Substitutions at the interface between a minibinder and a CSD domain-containing protein

A tryptophan, set among other aromatic side chains on a group of β-strands, marks the binding site of the target, a CSD domain-containing protein from Actinomycetes. All structures and outcomes described here are computed predictions, and none has been tested by experiment.

Target sequence: MPIGKVKWYDAEKGFGFVSNPGDEDVYVGRNVLPQGVEEIFPGQRIEFDFAAGRRGPQALRVRVLDKPRRRTPSRKPEELGSMVSDVMTLLESQVQPVLNSGRYPERKTGRQVAEILRAIAKDLDS

Starting minibinder, 87 residues: GKITKKELLKLLEKSKVVTENFKNAKDKEESFRSFQRAAIRLMEAIIEYAEAVAEGKEEPLSSEEMIELMSVASEMMDIIEDWWENN

Predicted structure:
Amino acid sequence: MPIGKVKWYDAEKGFGFVSNPGDEDVYVGRNVLPQGVEEIFPGQRIEFDFAAGRRGPQALRVRVLDKPRRRTPSRKPEELGSMVSDVMTLLESQVQPVLNSGRYPERKTGRQVAEILRAIAKDLDS
Amino acid sequence: GKITKKELLKLLEKSKVVTENFKNAKDKEESFRSFQRAAIRLMEAIIEYAEAVAEGKEEPLSSEEMIELMSVASEMMDIIEDWWENN
């Protein structure tokens, strides 16, 4: 059974592709993921069986060899882009001026911005 | 990193052309594998670029660049999803 690395997986659509060293990338659908595995993440090593077909190779069974770095599904890129825009506005309007004056923002503002930054970083660091 | 902003945006423009060519293809079965390879590469490139930004090696995309990139990627993935489910 070949071992490859996840190239990407779209949890919302329920499919992705894994490398098969020296061969064509292999389609991985939701239905072949192990029980209890909702998604797979770029860079994870997986062991798989596959069948060739007109659409290309398709995984028949998958075993995940590495523990995921992230367990939560990633947001849509468009949603992430909106979050980035929102946090940039908050940083420019409510954080940078206060820090430049030698003070920290109010706890509520700081917590709100920090939560958004952590969510963005988590999605970008996947 | 592995990919620069120029390389990513060039790949984005290529992906638009590949998508239009596939939509207009007379024999979609014959052209699908090539389309799929292009989609896989675009998604890989997006992830590589995101990693480069996180490492401080590249600047974040503008909101407009990000929206356009994700729109094209989403359309390509929709086509792949539909193809695998219906063909």
């Amino acid at each position: 059974m070949p071992i490859g690395k996840v190239k990407w997986y779209d949890a919302e659509k329920g499919f992705g592709f894994v490398s098969n060293p020296g061969d064509e990338d292999v389609y991985v659908g939701r239905n072949v993921l192990p029980q209890g595995v909702e998604e797979i993440f770029p860079g994870q090593r997986i062991e798989f069986d596959f069948a060739a077909g007109r659409r290309g190779p398709q995984a028949l069974r998958v075993r995940v060899l590495d523990k995921p770095r992230r367990r939560t599904p990633s947001r849509k890129p468009e949603e992430l882009g909106s979050m980035v825009s929102d946090v940039m506005t908050l940083l420019e309007s409510q954080v940078q001026p206060v820090l430049n004056s030698g003070r920290y923002p109010e706890r509520k503002t700081g917590r709100q911005v920090a939560e958004i930054l952590r969510a963005i970083a988590k999605d970008l660091d996947s | 990193g592995k990919i620069t902003k120029k390389e990513l945006l060039k790949l984005l423009e290529k992906s638009k052309v590949v998508t239009e060519n596939f939509k207009n293809a007379k024999d979609k079965e014959e052209s699908f594998r090539s389309f799929q390879r292009a989609a896989i590469r675009l998604m890989e490139a997006i992830i590589e670029y995101a990693e480069a930004v996180a490492e401080g090696k590249e600047e974040p995309l503008s909101s407009e660049e990000m929206i356009e990139l994700m729109s094209v990627a989403s359309e390509m993935m929709d086509i792949i999803e539909d193809w695998w489910e219906n063909n």

At the start, binder Gln36, Ile40, Met43 and Ile47 on helix 2 and Met77 and Ile80 on helix 3 cover target Trp8, Phe15 and Phe17, with salt bridges around them. Each variant is compared with the parent sequence, meaning the best design up to that point.

The first variant combines S63Y and M77Y on helix 3, and the predicted effect is strongly negative. Binder Ser63 has no consistent partner, whereas Met77 lies against target Trp8, Lys13 and Phe15. With both tyrosines present, the binder cannot be placed reliably. A rigid ring may fit poorly where flexible methionine sat, although either substitution could be responsible.

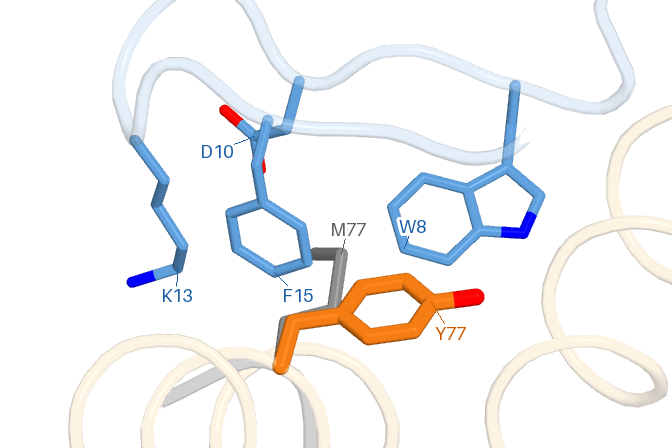
M77Y overlaid on the parent pose near target Trp8, Asp10, Lys13 and Phe15, with the old side chain gray, the new one orange and target residues blue. Only one of the repeated predictions is pictured each time, with dashes for its possible hydrogen bonds; the text follows the consensus of the predictions, so the two can differ.

W84F, near the end of helix 3, leaves predicted binding about the same. Phenylalanine keeps the tryptophan's packing against target Tyr27, Arg55 and Gln58 and adds Phe17 and Gly56. Its backbone no longer hydrogen-bonds to target Arg55, but binder Trp83 now bonds to that residue's backbone. The smaller ring appears to be an adequate replacement, and the parent sequence is kept.

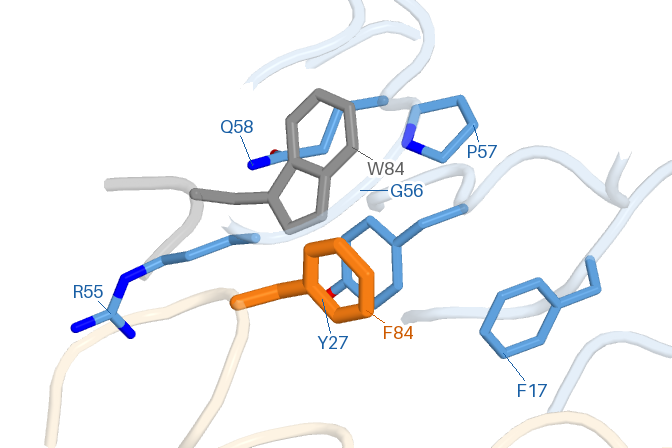
W84F beside target Phe17, Tyr27, Arg55 and Gln58.

A variant carrying F32Y, E44R and I47F on helix 2 is expected to be a much weaker binder. In the parent sequence, Phe32 only grazes target Arg55, Glu44 forms a salt bridge with target Lys7, and Ile47 rests on target Trp8 and Pro42. No dependable complex emerges for the variant. Placing arginine opposite lysine plausibly turns attraction into repulsion, but its effect cannot be separated from the other changes.

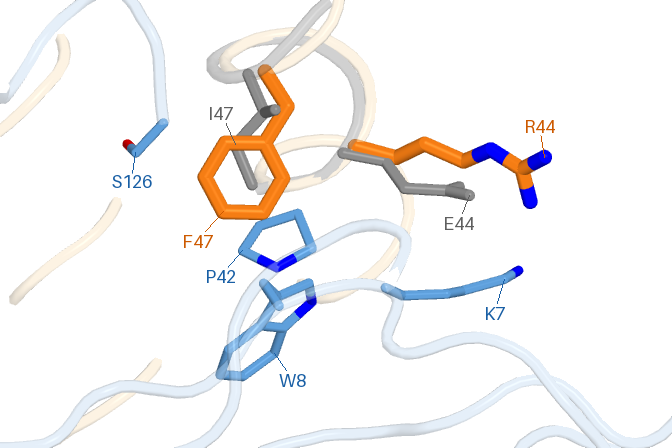
I47F and E44R overlaid on the parent pose near target Lys7, Trp8 and Pro42.

E44Y alone is predicted to weaken binding sharply. Tyrosine removes the negative charge that pairs with target Lys7, and the binding arrangement becomes uncertain. This isolates binder position 44 as sensitive, though the cause could be the lost charge, the bulk of the ring or both.

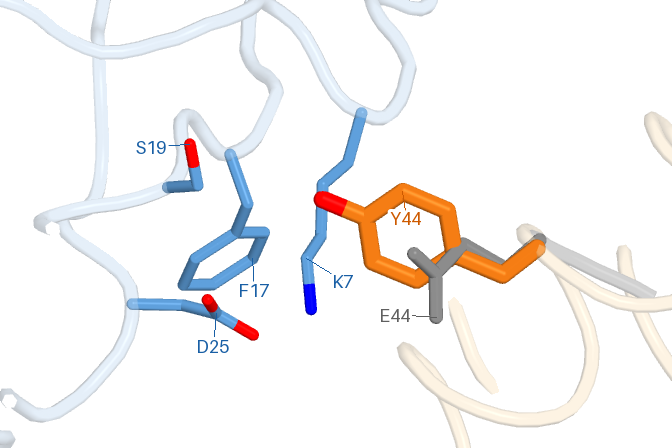
E44Y overlaid on the parent pose near target Lys7, Phe17, Ser19 and Asp25.

For A50M, further along helix 2, the predicted effect is strongly negative. Binder Ala50 makes no lasting contact with the target, yet the methionine variant has no trustworthy bound structure. The contacts do not explain this result.

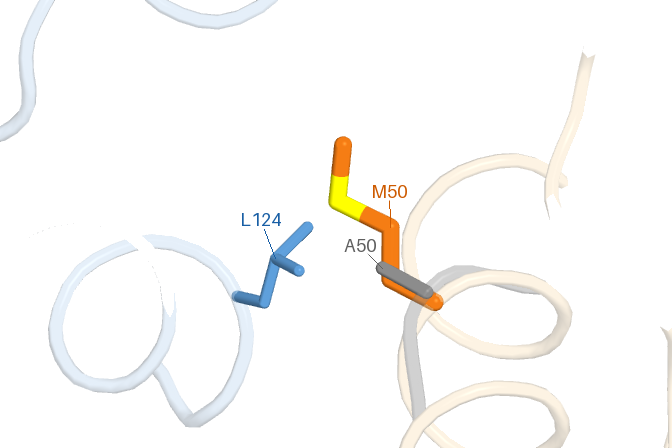
A50M overlaid on the parent pose near target Leu124.

A50R, at the same position, is predicted to strengthen binding and enters the parent sequence. Arginine finds no regular partner here either, and binder Glu29 stops packing against target Arg54, so the contacts again offer no explanation. Because methionine and arginine are both long, their opposite outcomes suggest that charge or polarity matters more than size.

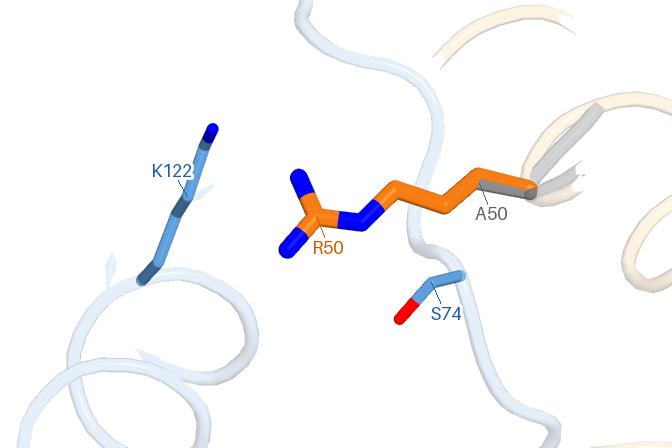
A50R near target Ser74 and Lys122, with the old binder overlaid on the new pose.

Together, M70I and M77K on helix 3 have a positive predicted effect, and both are carried forward. Binder Lys77 retains the methionine's contacts with target Trp8 and Lys13 and adds a salt bridge to Asp10. Lysine seems suited to this spot, since its hydrocarbon stem can lie on the ring while its tip meets the acid. Binder Ile70 touches target Gln112 and Ile116, where Met70 had no stable contact, and binder Ser71 gains a hydrogen bond to Gln112. Either substitution may account for the gain.

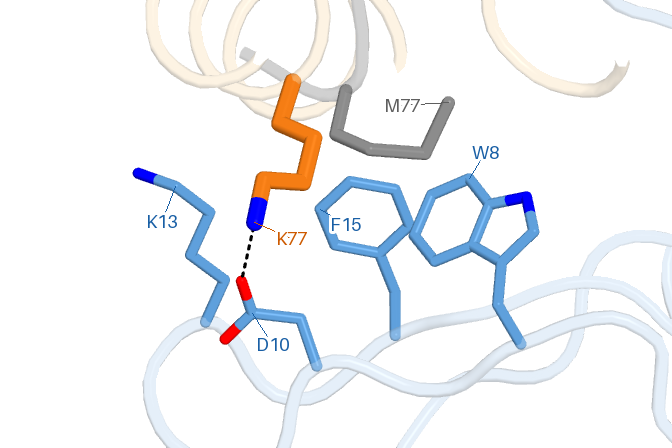
M77K beside target Trp8, Asp10, Lys13 and Phe15.

Pairing R33E on helix 2 with W84L is predicted to weaken binding greatly. Binder Arg33 normally forms a salt bridge with target Glu24 and leans on Arg55 and Gly56, so glutamate would bring like charges together. Leucine meanwhile removes the ring that meets target Tyr27, Arg55 and Gln58. Both are plausible costs, but the variant yields no reliable arrangement in which to examine them.

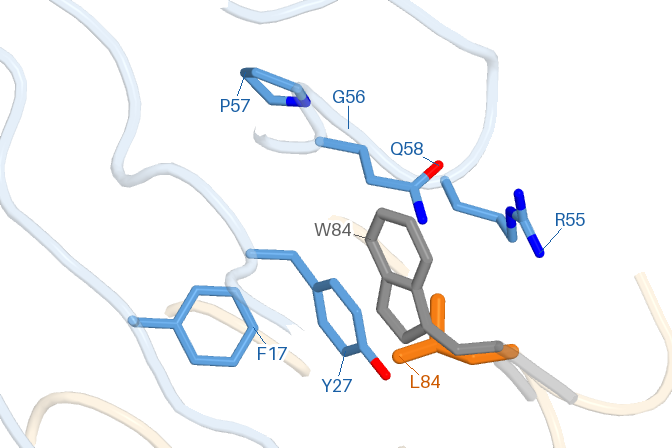
W84L overlaid on the parent pose near target Phe17, Tyr27, Arg55 and Gln58.

With E29W on helix 2 and I67H on helix 3, the design is expected to be a far weaker binder. In the parent sequence, Glu29 pairs with target Arg54, and Ile67 sits against target Leu90 and Gln94. The variant's position on the target is unresolved. Loss of the salt bridge, or a polar ring in place of a hydrophobic side chain, could be the cause.

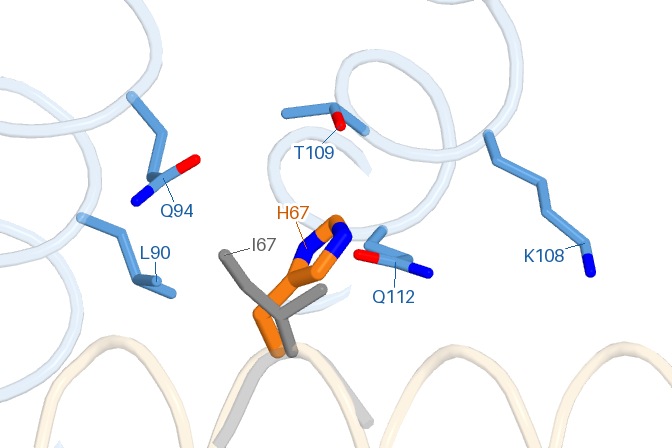
I67H overlaid on the parent pose near target Leu90, Gln94 and Gln112.

The predicted effect of I40N, E64Y and W84E together is negative. Binder Asn40 hydrogen-bonds to target Trp8 and Asp25, against which isoleucine only packed, while position 64 on helix 3 stays unengaged. Binder Glu84 keeps contact with target Tyr27 but gives up Arg55 and Gln58, and binder Ser71 loses its bond to target Gln112. Removing the broad aromatic surface at position 84 is a likely cost, though it is not isolated here.

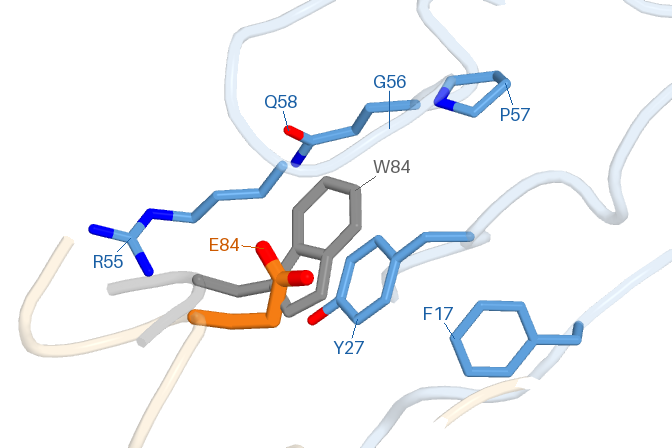
W84E beside target Phe17, Tyr27, Arg55 and Gln58.

W84F, now made in the updated parent sequence, is predicted to be roughly neutral and is not adopted. The ring again reaches target Phe17 and Gly56 in addition to Tyr27, Arg55 and Gln58. Binder Ile80 gains contact with target Tyr27, while binder Glu44 loses its salt bridge to target Lys7. Such gains and losses may offset each other, and that salt bridge appears dispensable in this setting.

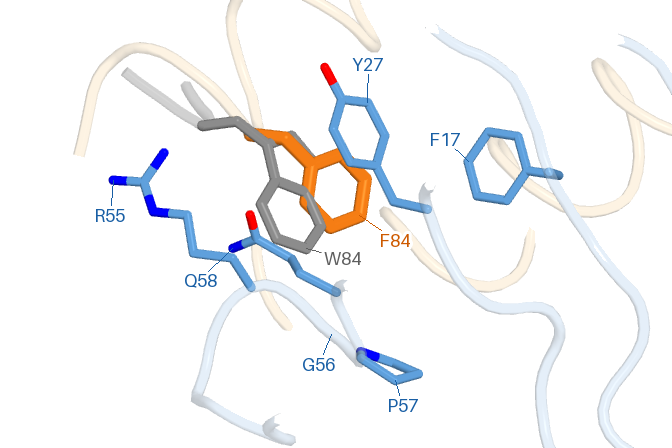
W84F among target Phe17, Tyr27, Arg55, Gly56 and Gln58.

Combining I40N, S63G and S71L gives what is expected to be a stronger binder, which becomes the parent sequence. Binder Asn40 again trades packing for hydrogen bonds to target Trp8 and Asp25 while staying against Phe17, so an amide seems to suit this polar edge of the aromatic patch. On helix 3, Ser63 only brushed target Thr89, Leu90 and Ser93, whereas the Gly63 backbone bonds to target Ser82. Binder Leu71 replaces the serine's hydrogen bond to target Gln112 with packing against Gln112 and Ile116. Binder Arg50 also engages target Thr72 and Pro73. The credit belongs to the substitutions as a group.

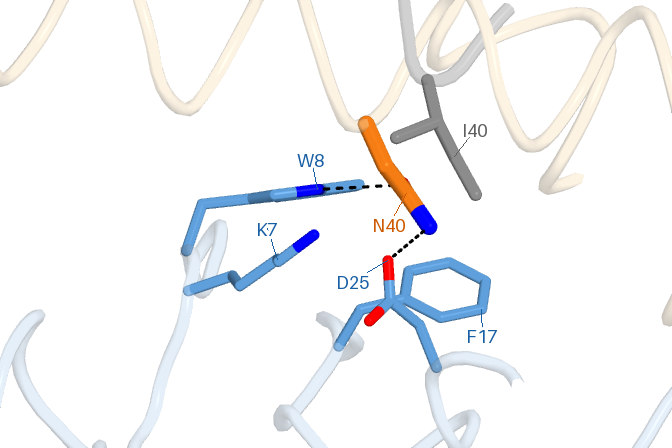
I40N beside target Lys7, Trp8, Phe17 and Asp25.

N40I, L71S and W84Y are jointly predicted to weaken binding. Binder Ile40 loses the hydrogen bonds to target Trp8 and Asp25, and Ser71 exchanges packing on target Gln112 and Ile116 for a bond to Lys108. Binder Tyr84 covers the same residues as tryptophan, but Arg33 loses contacts with the target loop from Gly53 to Arg55. The result is consistent with a benefit from Asn40 or Leu71, without excluding a cost from tyrosine.

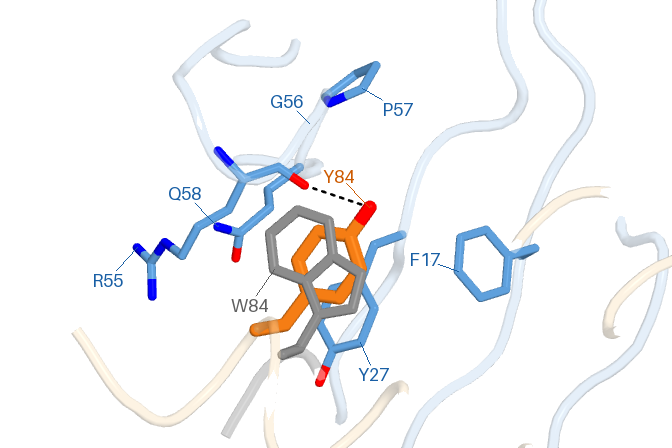
W84Y beside target Tyr27, Arg55, Gly56 and Gln58.

The single substitution M66A on helix 3 has a positive predicted effect and is retained. Methionine touched target Arg75 and Met83, while alanine touches Glu79 and Met83. Pro60, in the preceding binder loop, also settles against target Lys76 and Glu78. The short side chain probably lets this end of the binder approach the target helix more closely.

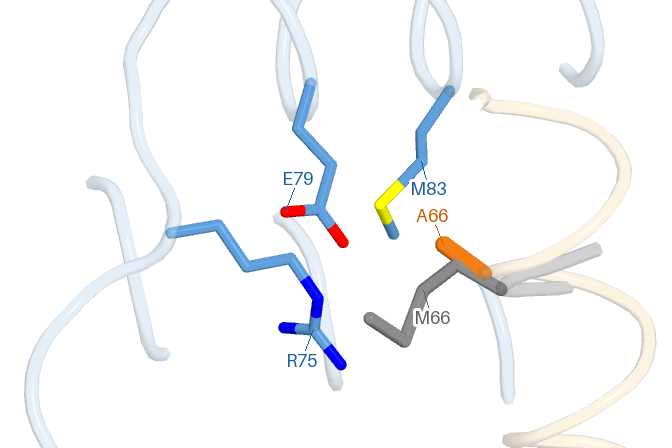
M66A beside target Arg75, Glu79 and Met83.

E64D makes little difference to predicted binding, so the parent sequence stands. Binder Glu64 hydrogen-bonds through its backbone to target Asp86. The shorter aspartate lacks that bond and sits with its negative charge near the same residue. This looks unfavorable, and the contacts do not show why it is tolerated.

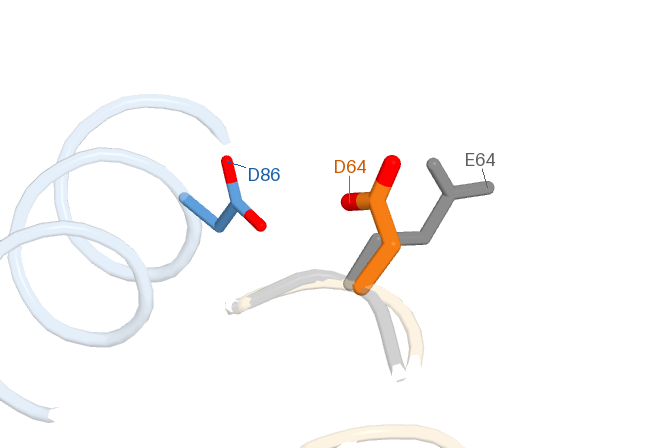
E64D beside target Asp86.

A variant with R50K, L71A and E81K is expected to be a much weaker binder. By this stage, binder Arg50 bonds to the backbone of target Pro73 and forms a salt bridge with Asp123. Lysine loses both interactions while remaining near the positive charge of target Arg75. Binder Ala71 no longer reaches target Ile116, and Lys81 on helix 3 replaces the salt bridge to target Lys13 with a hydrogen bond to its backbone. Any of these losses could contribute.

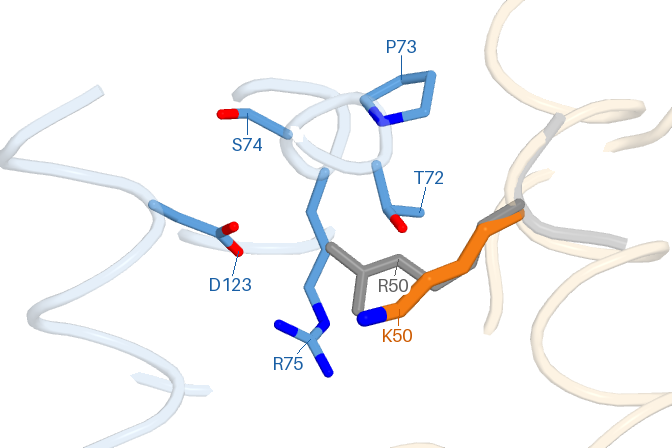
R50K beside target Thr72, Pro73, Arg75 and Asp123.

The best design overall carries I40N, A50R, S63G, M66A, M70I, S71L and M77K, and is predicted to bind far more strongly than the starting design, with a confidently modelled interface.

Final sequence: GKITKKELLKLLEKSKVVTENFKNAKDKEESFRSFQRAANRLMEAIIEYREAVAEGKEEPLSGEEAIELILVASEMKDIIEDWWENN

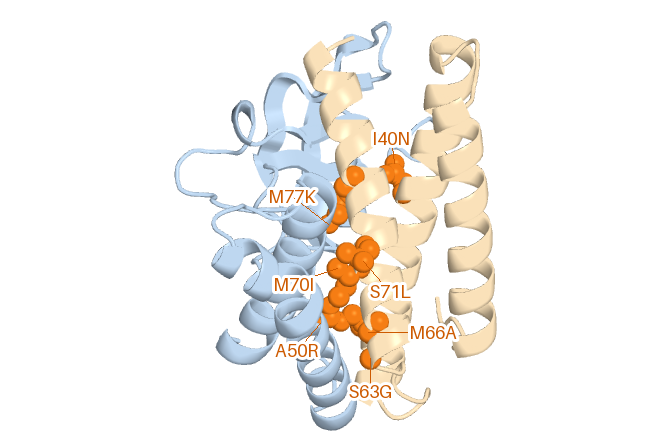
The final complex, with the target pale blue, the binder pale orange and side chains that differ from the start as orange spheres.

The predictions favor a binder that covers the target's aromatic strands and also reaches its helices. Binder Met43 and Ile80 supply hydrophobic cover for target Trp8, Phe15 and Phe17, while binder Asn40 and Lys77, each adopted alongside other substitutions, offer polar groups to target Asp25 and Asp10. Binder position 84 appears best served by an aromatic ring against target Tyr27 and Arg55, with tryptophan and phenylalanine about equal. Facing the target helices, the favored binder has small residues at 63 and 66 and branched hydrophobic ones at 67, 70 and 71. Around the edge, binder Arg33, Glu44, Arg50 and Glu81 complement the charges of target Glu24, Lys7, Asp123 and Lys13, respectively.

The predictions most clearly disfavor tyrosine at binder position 44 and methionine at 50. On the less direct evidence of combined substitutions, they also argue against reversing the edge charges, removing the ring at 84, shortening Leu71 and introducing rings at 67 or 77.